# Fitting a nanobody to Endonuclease I

How do you grip a surface where greasy side chains, charges and bare backbone lie side by side? Covering the greasy parts usually pays, but any polar group stripped of water needs a new partner. That is our problem on Endonuclease I from a Paracoccaceae bacterium.

Here is the target: MLEYTIEHKYHPDFIKIINNKVIYLEAKGRFWDYPEYSKYIWIRKVLPEECELVFLFSDPYAPMPAAKKRKDGTKRSHAEWAKKNNFRWFSRDNLPDSWKDATD

And our starting nanobody: QVQLQESGGGLVQAGGSLRLSCAASGSDIKYQQNGWYRQAPGKQRELVAVIIGEATAYADSVKGRFTISRDNAKNTVYLQMDSLRPEDTAVYYCNAPNLSPGRESYWGQGTQVTVSS

Folding the sequences together gives this model.
């Protein structure tokens, strides 16, 4: 299944060359469900060493799908999920200017 | 085992064009990432273009001048180089990542491009 995903099913929305590395830039509004967001953890595991998957969230502070309230009354956001899973992410507001040509 | 063979290099005047080819065997390039790198004497190898599926990316130094493309029927990746400059002089290498973690990527032998002023 994992090899199948990398070889046949996953194509990034955009790619960029940054510092001699290939960046797979994945534009997301919100994840739909657990199967959708869990697939990216598997995709990263099979990416070549010179490649990195980076999220571009339109709503990084939106709660994850079916997120439960924590003791402090908050729900885990998309940005928090990405950070805890060691993904870099940007929003449109903080995307570096040098990366903006990759979204074309 | 994947093998990559570059061709199409040569000597060209500034402002000219060349088209490099990378013929692949041992894998189907339709589903794989392929890249073109270059290395000038005394410099580190530089990634200049990459393709996966329909997505492409270019180094800033070549953007607007170079075009990467693929012919699935010929299992061949191309680099069209236009508006060539002397600083484009380098050995150009075709690359494909090894999908086995920890294993080295596949590289061609390289093809020399020399741009005279």
């Amino acid at each position: 299944m994992l090899e199948y995903t990398i070889e046949h099913k996953y194509h990034p929305d955009f790619i960029k060359i940054i510092n001699n590395k290939v960046i797979y830039l994945e534009a997301k509004g919100r994840f739909w469900d657990y199967p959708e967001y869990s697939k990216y953890i598997w995709i990263r595991k099979v990416l070549p060493e010179e490649c990195e998957l980076v999220f571009l969230f339109s709503d990084p502070y939106a709660p994850m799908p079916a997120a439960k309230k924590r003791k402090d009354g908050t729900k885990r956001s998309h940005a928090e999920w990405a950070k805890k899973n060691n993904f870099r992410w940007f929003s449109r507001d903080n995307l570096p200017d040098s990366w903006k040509d990759a979204t074309d | 085992q994947v093998q990559l063979q570059e061709s199409g290099g040569g000597l060209v005047q500034a402002g000219g064009s060349l088209r490099l080819s990378c013929a692949a065997s041992g894998s189907d390039i339709k589903y794989q990432q392929n890249g073109w790198y270059r290395q000038a004497p005394g410099k580190q190898r530089e990634l200049v273009a990459v393709i996966i599926g329909e997505a492409t990316a270019y180094a800033d130094s070549v953007k607007g001048r170079f075009t990467i493309s693929r012919d699935n029927a010929k299992n061949t990746v191309y680099l069209q180089m236009d508006s060539l400059r002397p600083e484009d002089t380098a050995v150009y290498y075709c690359n494909a990542p090894n999908l086995s973690p920890g294993r080295e990527s596949y590289w061609g032998q390289g093809t020399q491009v020399t741009v005279s002023s």

Every structure and outcome here is computed, so treat each as a presumably sensible guess rather than a measurement. Numbering runs sequentially along each chain, following no antibody scheme. Substituted residues are always the binder's, and the residues they touch are the target's. We compare each candidate with the running best.

## Leucine in place of Tyr31, valine in place of Ala55, phenylalanine in place of Leu99

We begin with Tyr31 in CDR1 lacking a steady partner, Ala55 in CDR2 resting on Ile15, and Leu99 in CDR3 grazing Ile6. The candidate is predicted to be neutral, so we keep the start. Leu31 stays free, Val55 still meets Ile15, and Phe99 reaches target Leu47 and Pro48, with no evident net gain.

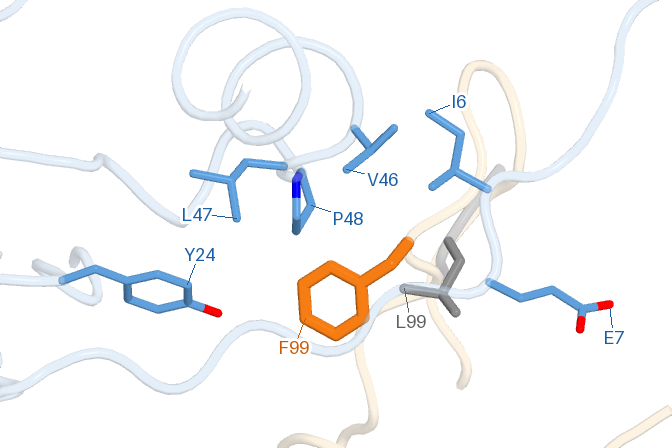
Phenylalanine (orange) in place of Leu99 (gray), with target Ile6, Leu47 and Pro48 in blue. In every panel, a dashed line is a polar contact in that particular model; the description keeps to bonds found in a majority of the models.

## Lysine in place of Ile52, glycine in place of Ala57

In CDR2, Ile52 lies against Pro12 and Ile15, and Ala57 against the strand from Ile15 to Ile17. This pair ranks better and becomes the running best. Lys52 hydrogen-bonds to the backbone of Glu7 and Tyr10, forms a salt bridge with Glu7, and touches Pro12 and Tyr24. Gly57 merely skims the strand. The polar bonds, the extra room or both may help.

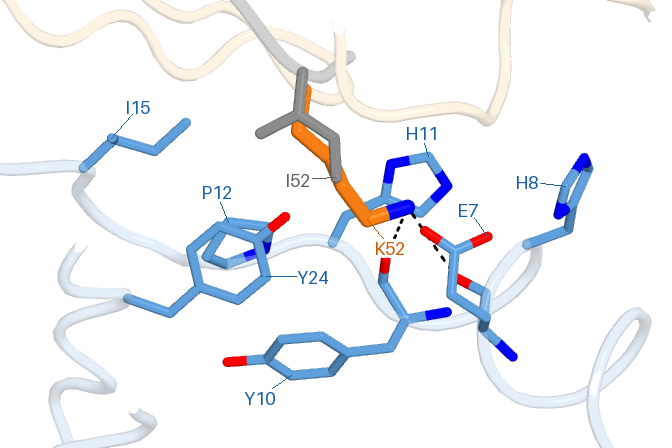
Lysine in place of Ile52, with target Glu7, Tyr10, Pro12 and Tyr24.

## Isoleucine in place of Val50, arginine in place of Thr56

Still in CDR2, Val50 sits on hydrophobic Ile15, Ile17 and Val22, while Thr56 brushes Ile15. The candidate ranks about the same and is set aside. Both new side chains keep the old partners, so their added bulk apparently buys little.

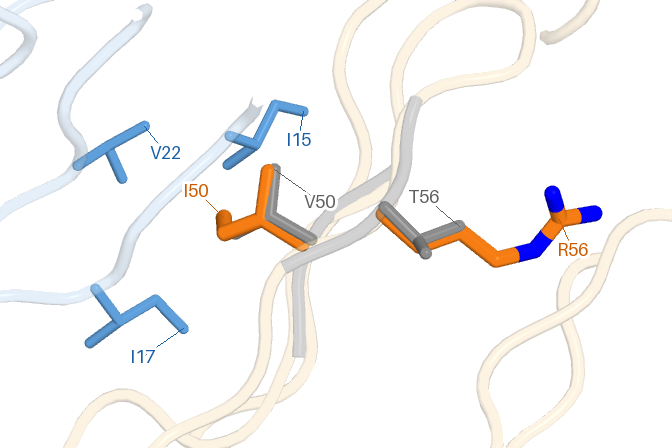
Isoleucine in place of Val50 and arginine in place of Thr56, with target Ile15, Ile17 and Val22.

## Valine in place of Gln33, histidine in place of Val50, methionine in place of Gly57

Gln33 in CDR1 hydrogen-bonds to Tyr24, Val50 covers the hydrophobic patch, and Gly57 skirts it. Together, the substitutions are computed to be strongly unfavorable, and no reliable binding arrangement emerges. We might suspect a lost hydrogen bond, a polar ring on a greasy patch, or crowding at 57.

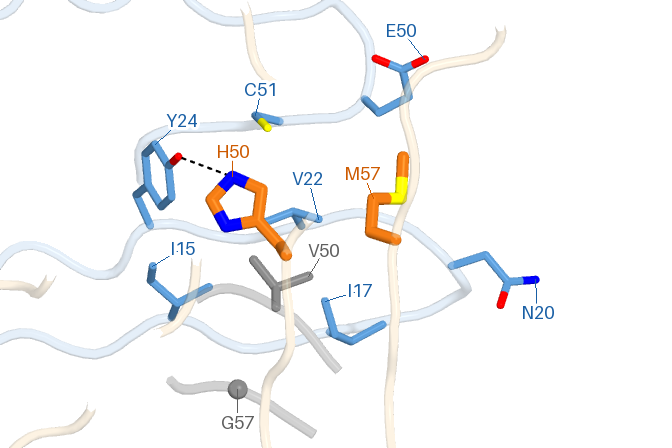
Histidine in place of Val50 and methionine in place of Gly57, with target Ile15, Ile17 and Val22.

## Methionine in place of Tyr31, histidine in place of Lys52

Tyr31 now leans on His8, and Lys52 bonds to Glu7 and Tyr10. The predicted effect is neutral, leaving the running best unchanged. Met31 has no stable contact. His52 gives up Glu7 but keeps the Tyr10 backbone bond and adds one to Tyr24, suggesting that hydrogen bonding can serve here without a salt bridge.

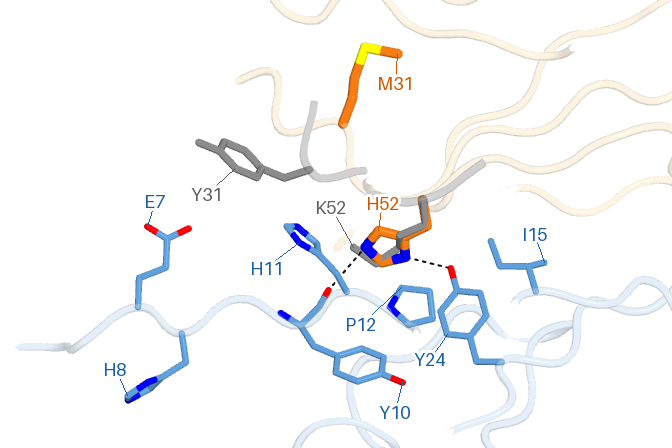
Histidine in place of Lys52 and methionine in place of Tyr31, with target Glu7, His8, Tyr10 and Tyr24.

## Threonine in place of Lys52, serine in place of Gly57

Again Lys52 starts out holding Glu7 and Tyr10, with Gly57 just reaching Ile15 and Ile17. This candidate ranks worse. Thr52 rests on Pro12, Ile15 and Tyr24 without lysine's polar bonds, while Ser57 hydrogen-bonds to the Ile17 backbone. Threonine may be too short, though serine could also bear the cost.

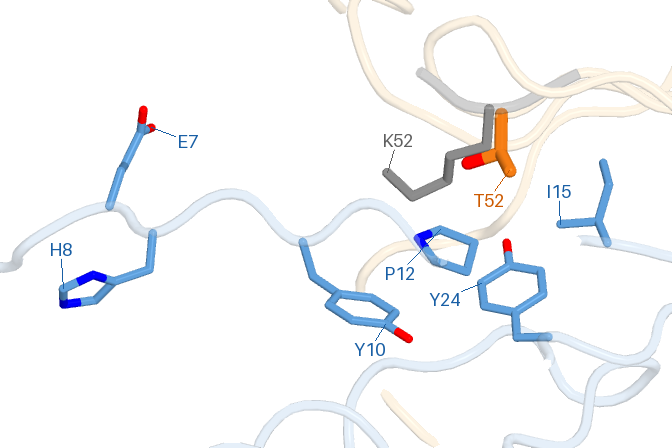
Threonine in place of Lys52, with target Glu7, Tyr10, Pro12 and Tyr24.

## Leucine in place of Tyr31, tyrosine in place of Ala55

Tyr31 touches His8, and little Ala55 nestles against Phe14 and Ile15. The pair is predicted to be highly deleterious. Leu31 loses His8, and Tyr55 meets His11 and Ile15. Since Leu31 appears in an earlier neutral candidate, an oversized ring at 55 is the likelier cause.

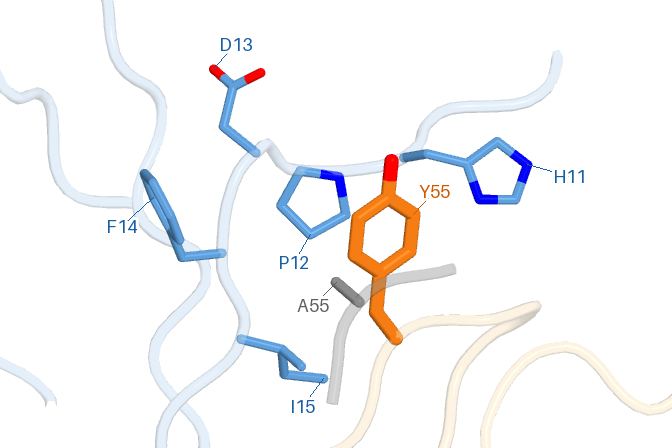
Tyrosine in place of Ala55, with target His11, Phe14 and Ile15.

## Tyrosine in place of Pro97, glutamine in place of Asn98

Turn to CDR3, where Pro97 lies on Pro48 and Asn98 has no lasting partner. These substitutions are computed to be favorable, and we carry both forward. Tyr97 keeps Pro48 and hydrogen-bonds to the Val46 backbone, something proline's side chain cannot do. Gln98 only grazes Glu7, but binder Leu99 gains a backbone bond there as binder Lys52 loses its salt bridge. The whole loop may be better seated.

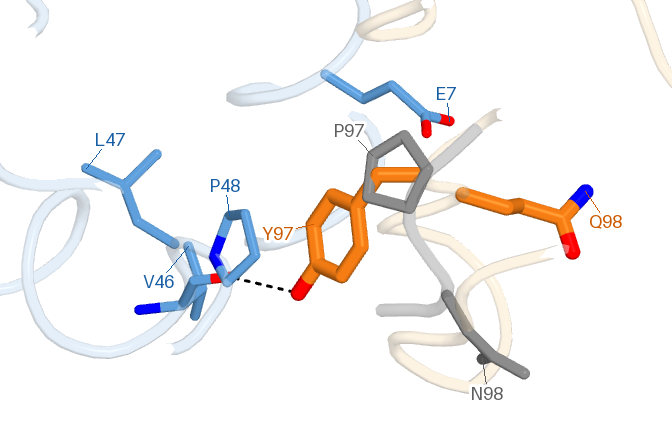
Tyrosine in place of Pro97 and glutamine in place of Asn98, with target Glu7, Val46 and Pro48.

## Tryptophan in place of Thr56, tyrosine in place of Gly57

Both old residues lightly touch Ile15, and Gly57 also brushes Ile17. The candidate ranks far worse and cannot be placed on the target with confidence. Perhaps the large rings keep CDR2 from approaching the strand.

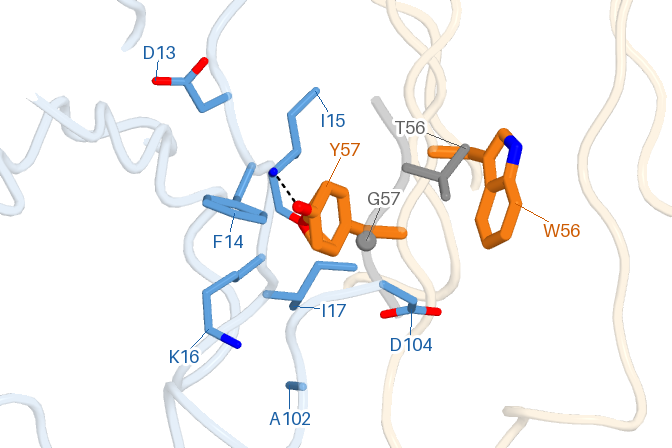
Tryptophan in place of Thr56 and tyrosine in place of Gly57, with target Ile15, Lys16 and Ile17.

## Glycine in place of Thr56, serine in place of Gly57

We start from those same glancing contacts. This pair is computed to be unfavorable. Gly56 still grazes Ile15, while Ser57 presses on Ile15 and Lys16 and bonds to the Ile17 backbone. Notice, though, that binder Lys52 loses its backbone bond to Glu7. Even a small side chain at 57 may shift the fit, although a more flexible 56 could contribute.

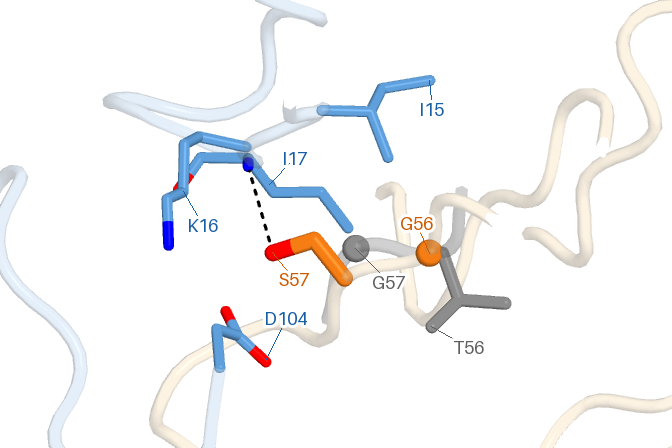
Glycine in place of Thr56 and serine in place of Gly57, with target Ile15, Lys16 and Ile17.

## Leucine in place of Gln32, glycine in place of Ser100, lysine in place of Arg103

Gln32 in CDR1 scarcely reaches Glu7. In CDR3, Ser100 touches Glu3 and Tyr4, while Arg103 pairs with Glu3, rests on Val46 and bonds to the Lys45 backbone. The trio is predicted to be beneficial and becomes the running best.

Leu32 and Gly100 make little or no contact, but Lys103 hydrogen-bonds to the backbone of target Lys45 and Leu47. Binder Tyr97 and Gln98 also gain bonds to target backbone. Lysine plausibly suits the carbonyls exposed where a helix ends, though we cannot divide the credit.

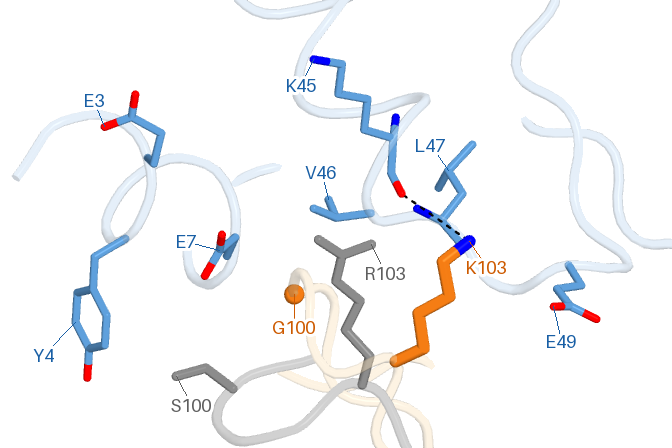
Lysine in place of Arg103 and glycine in place of Ser100, with target Glu3, Lys45 and Leu47.

## Leucine in place of Gly57, phenylalanine in place of Leu99

Gly57 skims the strand, and Leu99 now lies against target Glu7, Val46 and Leu47. The result is computed to be very unfavorable, with no trustworthy complex to inspect. Our first candidate tolerates Phe99, so suspicion falls on bulk at 57, although CDR3 has since changed.

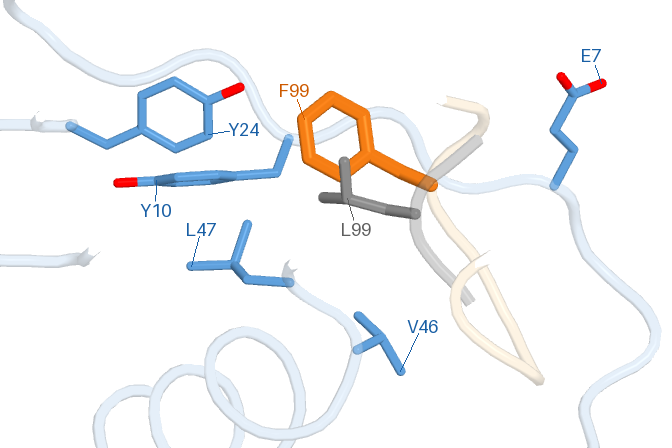
Phenylalanine in place of Leu99, with target Glu7, Val46 and Leu47.

## Arginine in place of Lys30, leucine in place of Ile51, proline in place of Lys103

Lys30 in CDR1 grazes His11, Ile51 in CDR2 grazes Ile15, and Lys103 holds the helix end. This candidate ranks worse. Arg30 remains marginal, Leu51 has no steady contact, and Pro103 only brushes Val46. Proline cannot donate lysine's hydrogen bonds, which probably matters most.

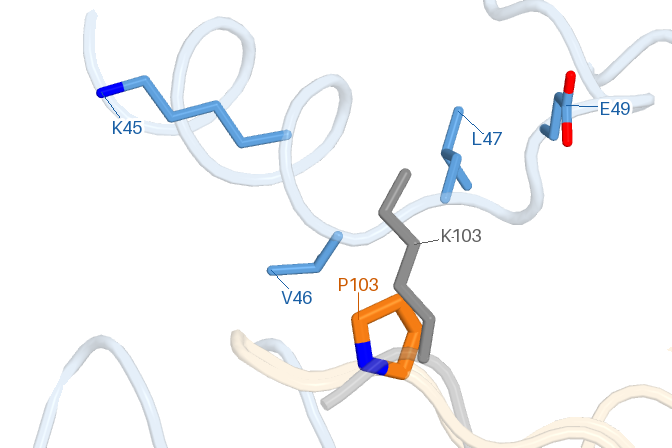
Proline in place of Lys103, with target Lys45, Val46 and Leu47.

## Isoleucine in place of Pro101, tyrosine in place of Lys103

In CDR3, Pro101 rests on Trp42, and Lys103 bonds to target Lys45 and Leu47. The substitutions are predicted to be deleterious. Ile101 spreads across Trp42, Lys45 and Val46, and Tyr103 lies on Pro48. Yet lysine's bonds disappear, as does binder Tyr97's bond to Val46, and the added packing seems not to compensate.

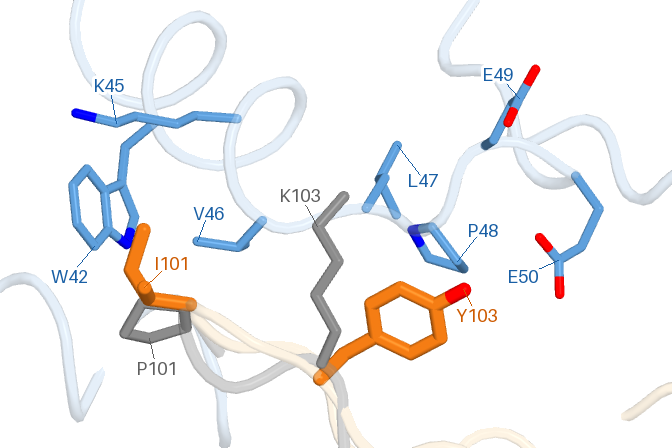
Isoleucine in place of Pro101 and tyrosine in place of Lys103, with target Trp42, Lys45 and Pro48.

## Methionine in place of Tyr31, glutamine in place of Thr56

Here Tyr31 covers His8 and Lys9, while Thr56 just reaches Ile15 and Asp104. The ranking hardly moves, and the running best stays. Met31 keeps His8 and Gln56 grazes Ile15, so both positions look fairly permissive.

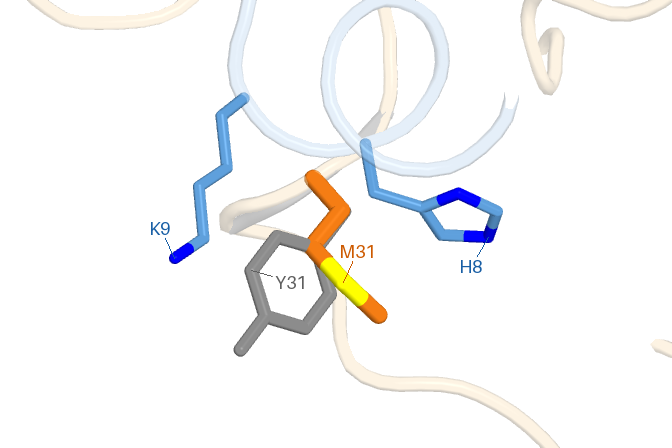
Methionine in place of Tyr31, with target His8 and Lys9.

## Phenylalanine in place of Tyr58, tyrosine in place of Lys103

Tyr58 in CDR2 has faint contact with Ile17 and Asp104, and Lys103 grips the helix end. This candidate is computed to be unfavorable. Phe58 still brushes Ile17, while Tyr103 again trades backbone bonds for packing on Pro48. The repetition points toward position 103.

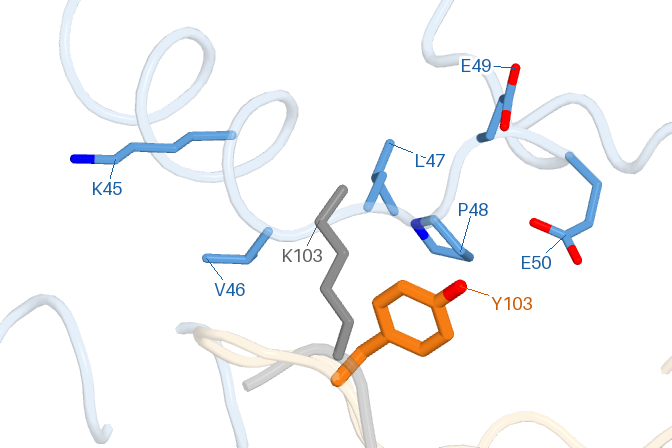
Tyrosine in place of Lys103, with target Lys45, Leu47 and Pro48.

## Glutamate in place of Gly53, phenylalanine in place of Tyr58, proline in place of Leu99

Gly53 in CDR2 skims His11, Tyr58 skims Ile17 and Asp104, and Leu99 contacts target Glu7, Val46 and Leu47. The combination ranks worse. Glu53 settles on His11 while binder Lys52 loses its bonds to Tyr10 and His11. Phe58 changes little, and Pro99 lets go of target Leu47. Either loop's disturbance could be responsible.

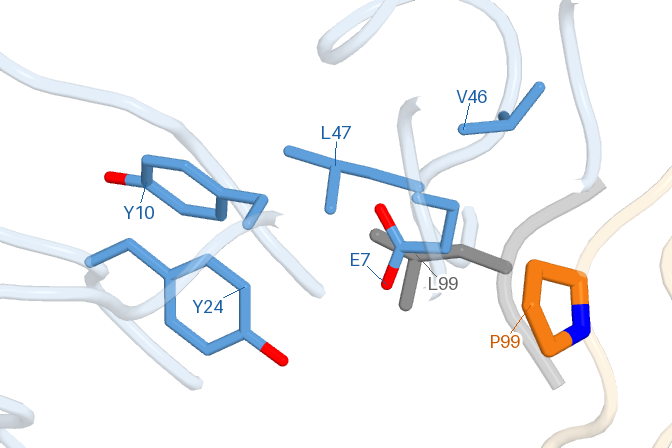
Proline in place of Leu99, with target Glu7, Val46 and Leu47.

## Leucine in place of both Gly53 and Gly57

These glycines lightly touch the target, Gly53 at His11 and Gly57 at Ile15 and Ile17. Replacing them is predicted to be severely deleterious, and the binder's placement becomes uncertain. Crowding is a reasonable inference, as with every large residue tried at 57.

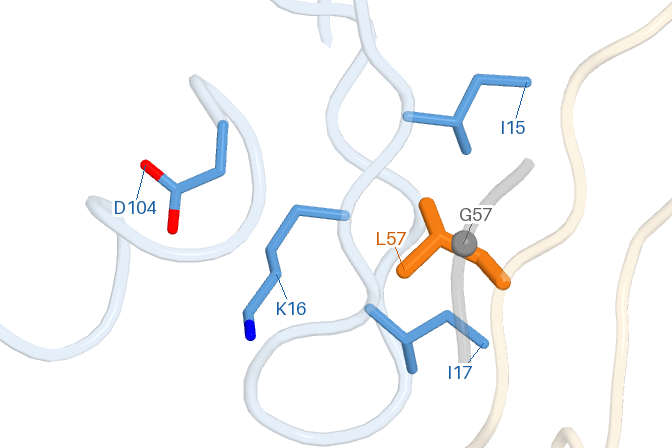
Leucine in place of Gly57, with target Ile15, Lys16 and Ile17.

## The substitutions we keep, and what the target wants

The overall best carries Leu32, Lys52, Gly57, Tyr97, Gln98, Gly100 and Lys103. It ranks far better than the start, and its interface is predicted with confidence.

Here is its sequence: QVQLQESGGGLVQAGGSLRLSCAASGSDIKYLQNGWYRQAPGKQRELVAVIKGEATGYADSVKGRFTISRDNAKNTVYLQMDSLRPEDTAVYYCNAYQLGPGKESYWGQGTQVTVSS

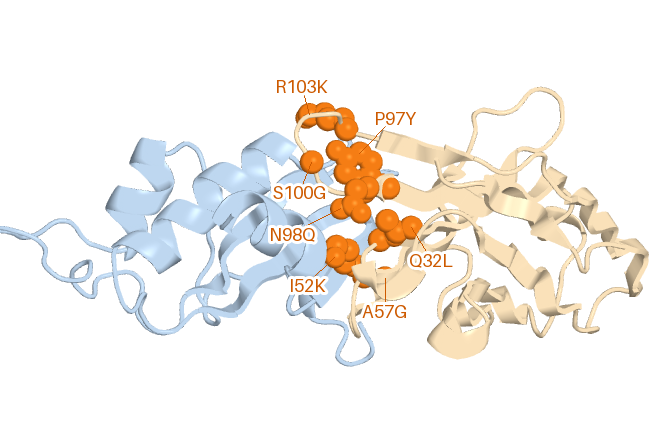
The whole final complex, with the target pale blue, the binder pale orange and side chains that differ from the start as orange spheres.

So what do the predictions favor? First, side chains that donate hydrogen bonds to target backbone: lysine or histidine at binder position 52 for Tyr10, Gln98 for Glu7, and Tyr97 and Lys103 for the helix end around Val46.

Second, they favor compact hydrophobic packing, with binder Val50 and Ala55 around target Ile15, Leu99 on target Val46 and Leu47, and Pro101 on target Trp42. The best design also retains binder Gln33's bond to Tyr24, and backbone bonds from the binder's framework Arg45 and Leu47 to target Asn20.

Third, they favor glycine at binder position 57, beside the target strand, while 31 and 56 appear more forgiving. They argue against bulk at 57, a large ring at 55, and proline or tyrosine at 103. Because every candidate combines substitutions, these remain inferences, but on this surface the predictions favor keeping the backbone bonds over trading them for more packing.